Target, a small ubiquitin-related modifier 2-like protein from Solanoideae: MEQPRNVNSILELTIQSQDGSKLFFRMKPNITMRTIFKYYCKEKQIIDYRTVHFVFDGQRISARMTVEEAGLKDSNQIDAVLDQDGGGYAL

Starting antibody Fv: VH: EVQLVESGGGLVQPGGSLRLSCAASGFTFSNYQDHWVRQAPGKGLEWVASIYLSDGSTSYADSVKGRFTISADTSKNTAYLQMNSLRAEDTAVYYCARTRVTRFDDIEIYNNRLYWGQGTLVTVSS VL: DIQMTQSPSSLSASVGDRVTITCRASQSIFSMLAWYQQKPGKAPKLLIYSASDLQSGVPSRFSGSRSGTDFTLTISSLQPEDFATYYCQQTFGPWTFGQGTKVEIK

The two are predicted to dock like this:
Amino acid sequence: MEQPRNVNSILELTIQSQDGSKLFFRMKPNITMRTIFKYYCKEKQIIDYRTVHFVFDGQRISARMTVEEAGLKDSNQIDAVLDQDGGGYAL
Amino acid sequence: EVQLVESGGGLVQPGGSLRLSCAASGFTFSNYQDHWVRQAPGKGLEWVASIYLSDGSTSYADSVKGRFTISADTSKNTAYLQMNSLRAEDTAVYYCARTRVTRFDDIEIYNNRLYWGQGTLVTVSS
Amino acid sequence: DIQMTQSPSSLSASVGDRVTITCRASQSIFSMLAWYQQKPGKAPKLLIYSASDLQSGVPSRFSGSRSGTDFTLTISSLQPEDFATYYCQQTFGPWTFGQGTKVEIK
């Protein structure tokens, strides 16, 4: 008999802003990082998520990856750093 | 600053009805969940009901299902608890509370902040 | 239902003591736990949210921690104004509270 998956299929991630405030996201791991970044920006009233550096474990996260593909686990924290200089997306 | 103020408590006989109000002010976010929590004299805290303002979905403690209705009027920034068929064990101080939460399909976004009112006393006694 | 088992139910302590109160959740609630202080006749006052985040205006002698489903509230040096009843609360599912811990003057 197949076990229920709904209890173990949800992750919680945190995005911490530069001001120290936190937003918590609960989702299935097949959700794209783009979706998460867009909603973070909507909540922070930022027009374009591409102007924000989303960093985990020292590396910028690709918007095209799913949560699972980005290697994110439950309770992981992503840092959001706003790009103010316009030229620093890859930095 | 941010404020939640309960009103509508009072003395009522068993089988009667009351409607509690929770007036909100100073909040800058439009997506939230409102809650009612009660505390009977000398007892601990008991959750009563919640409403998600984004889609209007509600939930209730078993002890109040079928008798209490939580609702909200966003144009007045006010949540309500309609209490019908009141019993002596419903005697308590009733608190409203608010949490920021946004729910889309498979994603829930929140900041875990909780805001509380001061409480309003409901006494159910013959 | 997610049960919150809070211990102890009461304790006696002196000013300056380190006080520790624990809550255990019956299942994973992630970090979705809050701690409250309540004095007689007053509404609960939020101390800690997200298991370990200190509410604005709360003295730094209060702290919270999480280990799995075990949660701890610590008062590093008890003050006269800290004699109260303390509650934990989970916010992951339909809200449930611990039964409370009364902290009394020894």
């Amino acid at each position: 008999m197949e076990q229920p998956r709904n209890v173990n299929s949800i992750l919680e991630l945190t995005i911490q802003s530069q001001d120290g405030s936190k937003l918590f996201f609960r989702m299935k791991p097949n959700i794209t990082m783009r979706t998460i970044f867009k909603y973070y920006c909507k909540e922070k009233q930022i027009i374009d998520y591409r102007t924000v550096h989303f960093v985990f474990d020292g590396q910028r996260i690709s918007a095209r990856m799913t949560v699972e593909e980005a290697g994110l686990k439950d309770s992981n924290q992503i840092d959001a750093v706003l790009d103010q200089d316009g030229g620093g997306y890859a930095l | 600053e941010v404020q939640l103020v309960e009103s509508g408590g009072g003395l009522v006989q068993p089988g009667g009805s009351l409607r509690l109000s929770c007036a909100a002010s100073g909040f800058t976010f439009s997506n939230y969940q409102d809650h009612w929590v009660r505390q009977a004299p000398g007892k601990g805290l008991e959750w009563v009901a919640s409403i998600y303002l984004s889609d209007g979905s509600t939930s209730y403690a078993d002890s109040v299902k079928g008798r209490f209705t939580i609702s909200a009027d966003t144009s007045k920034n006010t949540a309500y608890l309609q209490m019908n068929s009141l019993r002596a064990e419903d005697t308590a101080v009733y608190y409203c509370a608010r949490t920021r939460v946004t729910r889309f399909d498979d994603i829930e976004i929140y900041n875990n902040r909780l805001y509380w009112g001061q409480g309003t006393l409901v006494t159910v006694s013959s | 239902d997610i049960q919150m088992t809070q211990s102890p139910s009461s304790l006696s302590a002196s000013v300056g003591d380190r006080v520790t109160i624990t809550c255990r959740a019956s299942q994973s609630i992630f970090s979705m736990l809050a701690w409250y202080q309540q004095k007689p006749g007053k509404a609960p006052k939020l101390l800690i949210y997200s298991a370990s985040d200190l509410q604005s205006g709360v003295p730094s002698r209060f702290s919270g921690s999480r280990s799995g489903t075990d949660f701890t509230l610590t008062i590093s040096s008890l003050q006269p104004e800290d004699f109260a009843t303390y509650y934990c609360q989970q916010t992951f599912g339909p809200w449930t509270f611990g039964q409370g811990t009364k902290v009394e003057i020894k």

The site ran from the target's strands around Glu12 and Lys22 to Met27 across to a helix bearing Thr35, Tyr39 and Glu43. Antibody residues carry H: or L: for heavy or light chain, target residues have no prefix, and numbering is sequential along each chain.

CDR-H3 lay along a target strand, with H:Glu108 and H:Tyr110 pairing backbone to backbone with Arg26 and Phe24. H:Phe104, H:Ile107 and H:Ile109 gathered around Tyr39, while the light chain reached Glu12, Lys22 and Arg26. Every structure and effect on binding here is a computed estimate, presumably reasonable but never measured.

## Mutant 1

With H:Phe104 to Leu and H:Glu108 to Ile, predicted affinity improved greatly. The smaller leucine still rested on Tyr39. Isoleucine gave up the salt bridge to Arg26 but kept the packing and backbone hydrogen bond, and neighbouring H:Ile107 gained Phe25 and Met27. A β-branched residue may suit this strand-like stretch, though neither mutation was tested alone. This became the baseline.

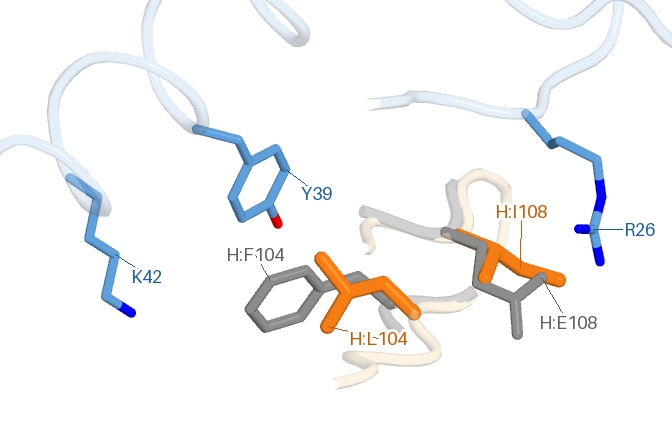
H:Glu108 to Ile and H:Phe104 to Leu, with old side chains gray, new ones orange, and target Arg26, Tyr39 and Lys42 blue. Here and below, any dashes link polar atoms that lie close in one sampled model; the description keeps to bonds found in a majority of the models.

## Mutant 2

H:Arg100 to Val, L:Ser31 to Asn and L:Asp53 to Phe made predicted binding weaker. Valine lost arginine's salt bridge to Glu43, phenylalanine replaced the one to Lys22 with packing on Lys22 and Phe24, and asparagine bonded to Ser75 instead of Glu12. The pose shifted, and the new contacts apparently did not repay the lost polar ones. The baseline stood.

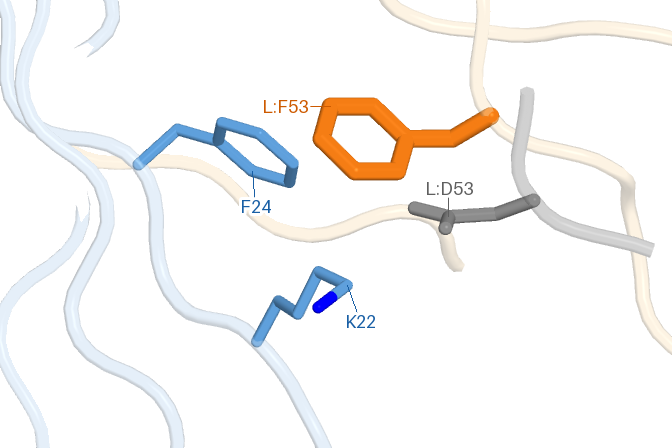
L:Asp53 to Phe beside target Lys22 and Phe24.

## Mutant 3

All told, the mutant with H:Leu104 to Phe and H:Ile109 to Phe was predicted to bind far more weakly. Both positions kept their partners: Tyr39 for the first, and Leu23, Phe25 and Tyr39 for the second. The contacts therefore explain little, although the rings may have been too bulky for a comfortable fit. Neither was kept.

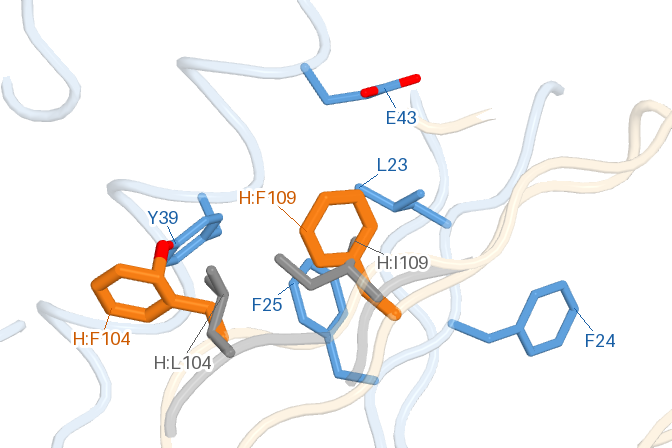
H:Ile109 to Phe and H:Leu104 to Phe with target Leu23, Phe25 and Tyr39.

## Mutant 4

For H:Ile108 to His with H:Tyr110 to Ser, predicted affinity was essentially unaltered. Histidine packed against Arg26 as isoleucine had. Serine lost tyrosine's hydrogen bonds to Glu12 and Arg26 and all its ring packing, yet both positions kept their backbone pairing. That pairing may matter more than the ring, unless histidine compensated. The baseline was retained.

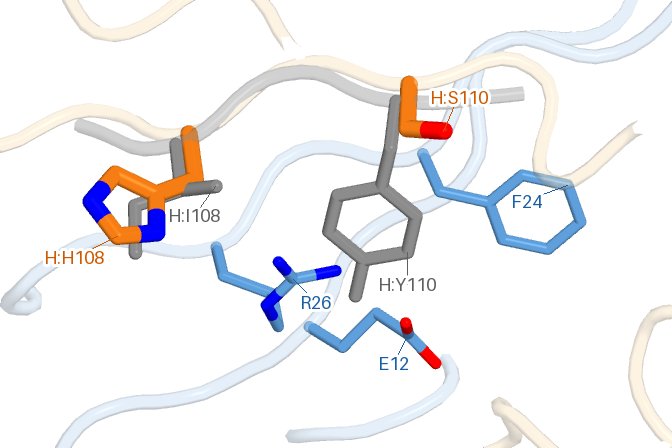
H:Tyr110 to Ser and H:Ile108 to His with target Glu12, Phe24 and Arg26.

## Mutant 5

H:Asp106 to Ile, H:Ile107 to Asp and H:Asn112 to Ser made modelled binding much weaker, leaving no reliable pose, and were dropped. In the baseline, H:Asp106 only grazed the target, H:Asn112 lay against Phe24, and H:Ile107 sat among Phe25, Met27 and Tyr39. Putting a carboxylate into that hydrophobic patch was plausibly costly.

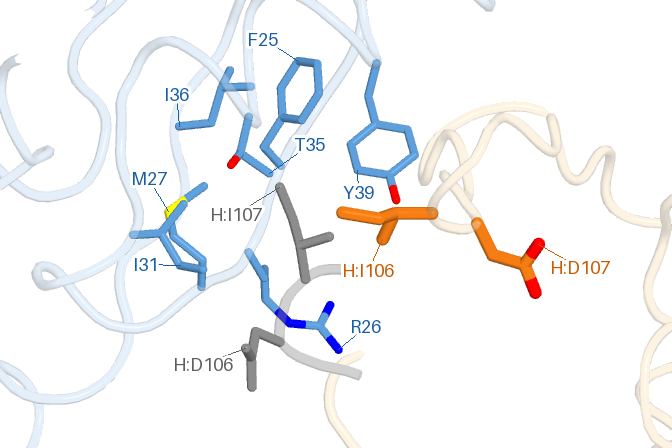
H:Ile107 to Asp and H:Asp106 to Ile, laid onto the baseline pose, near target Phe25, Met27, Ile31 and Tyr39.

## Mutant 6

Overall, the mutant with H:Leu104 to Ala and L:Met32 to Tyr was expected to bind far more weakly. Alanine still touched Tyr39, and tyrosine packed and hydrogen-bonded with Glu12, which methionine had hardly reached. Those contacts do not explain the drop, though a methyl group would cover less of Tyr39 than leucine did. The baseline stayed.

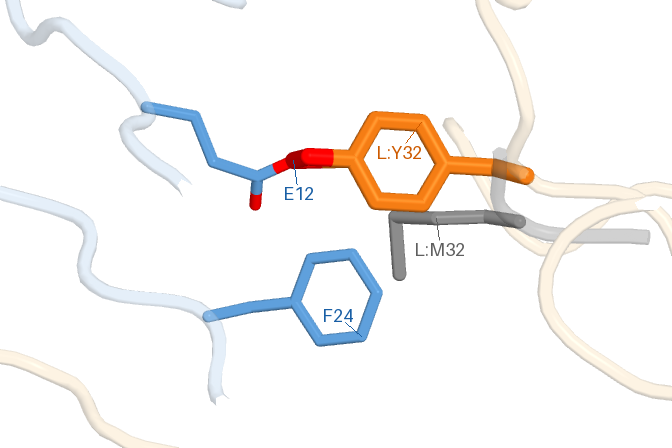
L:Met32 to Tyr near target Glu12 and Phe24, with the old binder laid onto the new pose.

## Mutant 7

With H:Leu104 to Ile, H:Ile109 to Ser and H:Tyr110 to Trp, computed affinity was severely compromised. Isoleucine kept Tyr39, while tryptophan added Phe25 but lost the side-chain hydrogen bonds to Glu12 and Arg26. Serine bonded to the Phe24 backbone and still touched Phe25, but released Leu23 and Tyr39, probably leaving the space between strand and helix underfilled. None was carried forward.

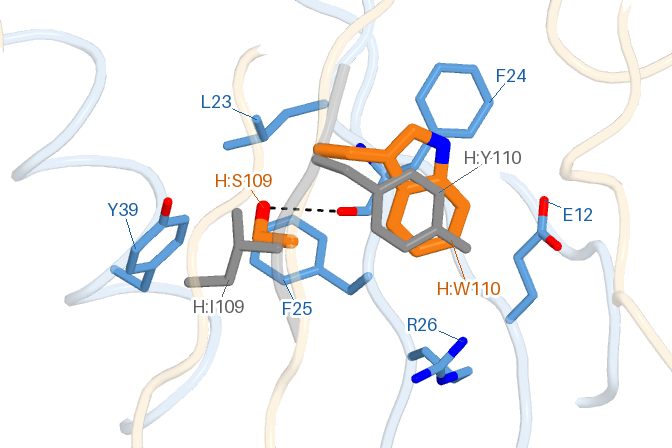
H:Tyr110 to Trp and H:Ile109 to Ser with target Glu12, Leu23, Phe24, Phe25 and Tyr39.

## Mutant 8

H:Ile109 to Asn and L:Asp53 to Tyr made predicted binding far weaker, and the complex could not be placed with confidence. A polar amide presumably suited Leu23, Phe25 and Tyr39 less well than isoleucine, and tyrosine had no charge to pair with Lys22. Both were discarded.

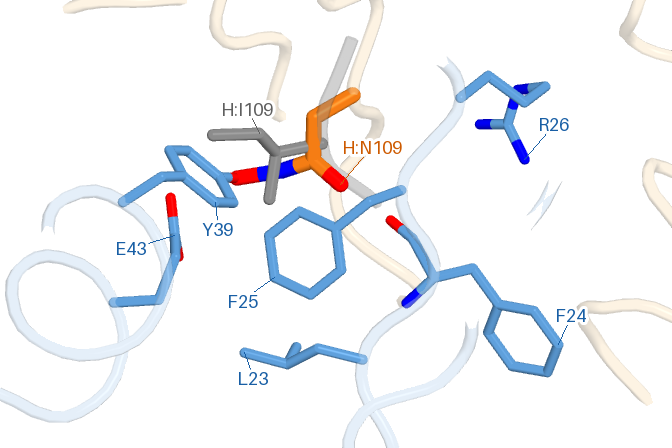
H:Ile109 to Asn among target Leu23, Phe25 and Tyr39.

## Mutant 9

Taken together, H:Asn112 to Leu and L:Ser50 to Trp gave a mutant predicted to bind much more weakly. Both original side chains were small and lay against Phe24. Larger ones may have crowded that ring, but without a trustworthy pose this remains a guess. The baseline held.

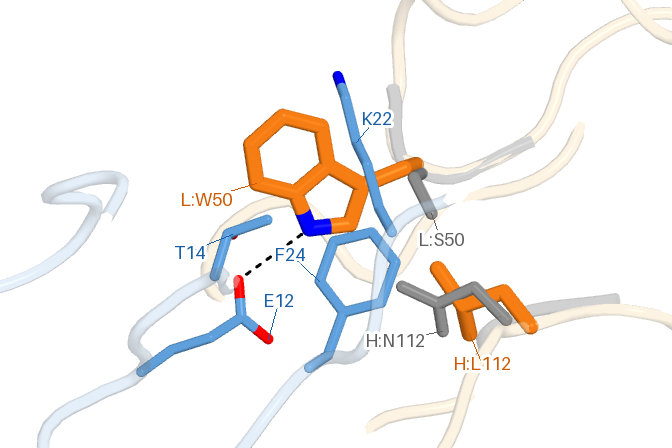
L:Ser50 to Trp and H:Asn112 to Leu near target Glu12, Lys22 and Phe24.

## Mutant 10

For H:Ile108 to Tyr, H:Tyr110 to Ile and L:Ser50 to Phe, modelled affinity fell sharply, and no dependable pose emerged. The heavy-chain mutations altered both residues paired with the target strand, while phenylalanine added bulk where serine had met Phe24. Crowding could have disturbed the pairing, though the effects cannot be separated. All were set aside.

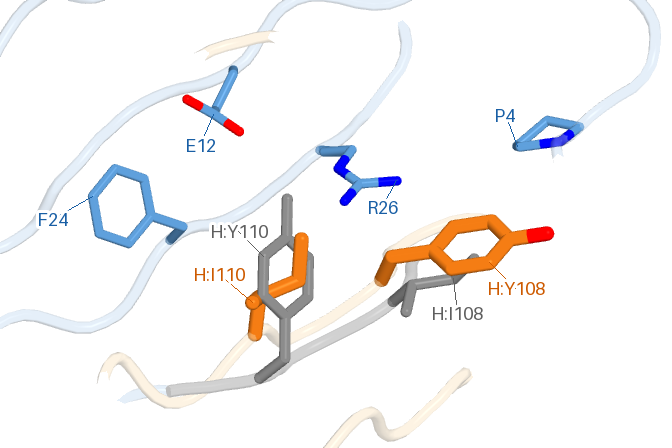
H:Tyr110 to Ile and H:Ile108 to Tyr with target Glu12, Phe24 and Arg26.

## Mutant 11

H:Ser54 to Pro, H:Arg100 to His and H:Asp106 to Gly made predicted binding stronger. Proline, in CDR-H2, had no steady target contact, like the serine before it. Histidine turned the Glu43 salt bridge into a hydrogen bond, and glycine, like aspartate, only brushed the surface.

Nearby, H:Thr102 regained a hydrogen bond to Glu43 lost in mutant 1, and H:Asp105 packed and hydrogen-bonded with Tyr39. H:Ile107 left Met27 and Tyr39 to lie against Phe25, Ile31, Thr35 and Ile36. Glycine's flexibility may have let the loop settle onto the helix, but the credit belongs to the set, which became the new baseline.

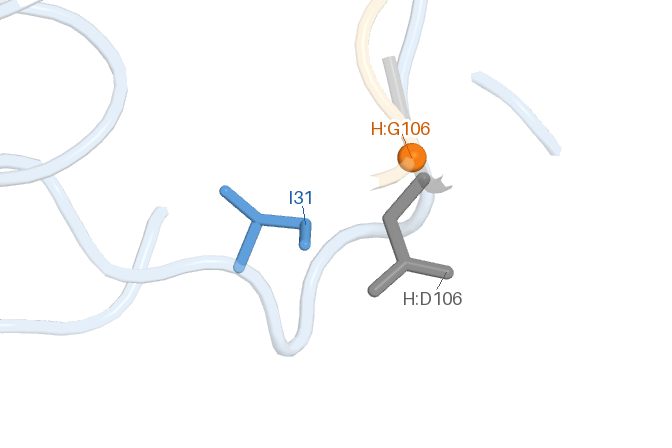
H:Asp106 to Gly near target Ile31.

## Mutant 12

All told, the mutant with H:His100 to Arg, H:Asn111 to Tyr and L:Asp53 to Trp was computed to bind far more weakly. Arginine restored the Glu43 salt bridge, and tyrosine met Leu23, which asparagine had scarcely touched. Tryptophan lay against Lys22 and Gln77 but forfeited the Lys22 salt bridge. The pose shifted and L:Phe30 lost Ile10, Glu12 and Arg26, suggesting that the added bulk displaced the light chain. The baseline was unchanged.

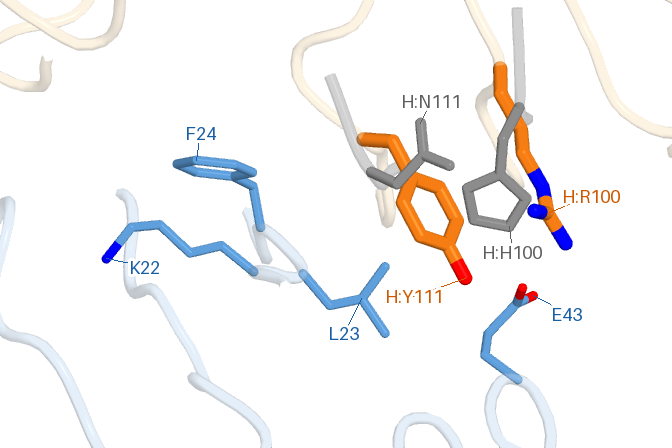
H:Asn111 to Tyr and H:His100 to Arg with target Lys22, Leu23, Phe24 and Glu43.

## Mutant 13

With H:Ile107 to Pro, H:Ile109 to Phe and H:Asn112 to Gln, predicted affinity was badly compromised and the pose became uncertain. The isoleucines had bridged Phe25 and the helix, and asparagine had touched Phe24. Proline's restricted backbone and the two larger side chains may all have spoiled that fit. None was kept.

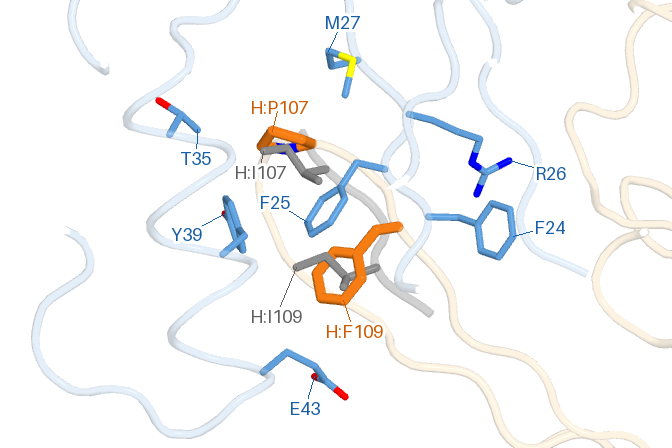
H:Ile107 to Pro and H:Ile109 to Phe near target Phe25, Thr35, Tyr39 and Glu43.

## Mutant 14

H:Ile108 to Thr and L:Met32 to Ala made expected binding weaker. Threonine kept the backbone bond to Arg26 but lost the packing against it, while alanine, like methionine, was marginal to the interface. Since threonine is also β-branched, branching alone seemed insufficient without enough side chain to cover Arg26, although the alanine may have contributed. The baseline stood.

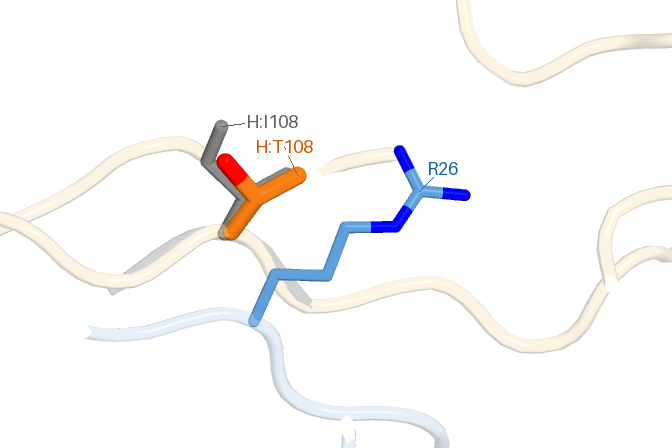
H:Ile108 to Thr beside target Arg26.

## Mutant 15

Altogether, the mutant with H:Ile107 to Leu, H:Ile109 to Pro and L:Phe92 to Tyr was predicted to bind far more weakly, with no credible pose. Leucine and tyrosine were conservative replacements for residues facing the hydrophobic patch and Arg26, respectively. Proline is the likelier suspect, because it could distort the backbone between the two strand-pairing residues. These mutations were dropped.

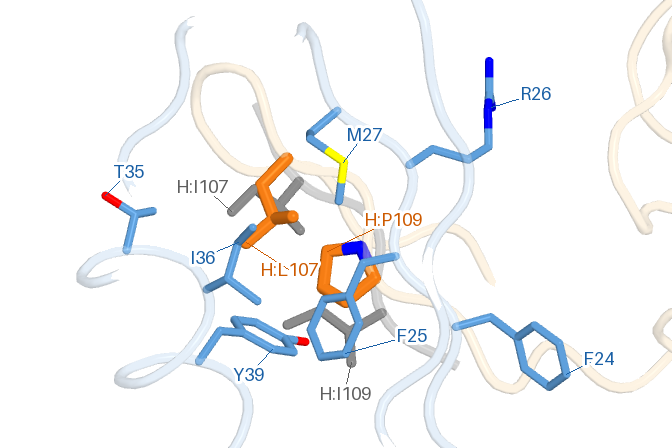
H:Ile107 to Leu and H:Ile109 to Pro near target Phe24, Phe25, Arg26 and Tyr39.

## What this target wants

The best design was mutant 11, predicted to bind far more strongly than the start. It carried H:Ser54 to Pro, H:Arg100 to His, H:Phe104 to Leu, H:Asp106 to Gly and H:Glu108 to Ile, with the light chain unchanged.

Final sequence: VH: EVQLVESGGGLVQPGGSLRLSCAASGFTFSNYQDHWVRQAPGKGLEWVASIYLPDGSTSYADSVKGRFTISADTSKNTAYLQMNSLRAEDTAVYYCARTHVTRLDGIIIYNNRLYWGQGTLVTVSS VL: DIQMTQSPSSLSASVGDRVTITCRASQSIFSMLAWYQQKPGKAPKLLIYSASDLQSGVPSRFSGSRSGTDFTLTISSLQPEDFATYYCQQTFGPWTFGQGTKVEIK

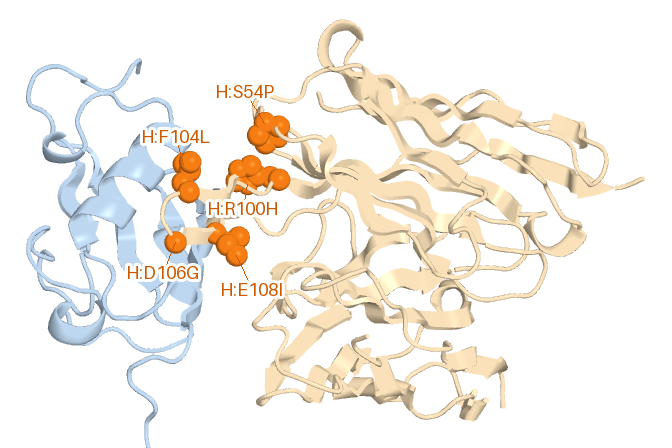
The final complex, with the target pale blue, the binder pale orange and side chains that differ from the start as orange spheres.

The predictions favored a CDR-H3 that paired its backbone with Arg26 and Phe24 and laid aliphatic side chains between strand and helix: H:Ile107 and H:Ile109 around Phe25, with H:Leu104 on Tyr39. At H:108 they favored an uncharged side chain large enough to pack against Arg26, whereas the H:Tyr110 ring was dispensable in one combination. Around this core, the preferred contacts were polar: H:His100 and H:Thr102 with Glu43, H:Asp105 with Tyr39, L:Ser31 with Glu12, and L:Asp53 with Lys22.

Because mutations always came in groups, blame for any one is inferred. Still, the predictions argued against charge or proline at H:107, against polar, aromatic or proline replacements at H:109, against trading L:Asp53 for an aromatic, and against enlarging L:Ser50 or H:Asn112 beside Phe24.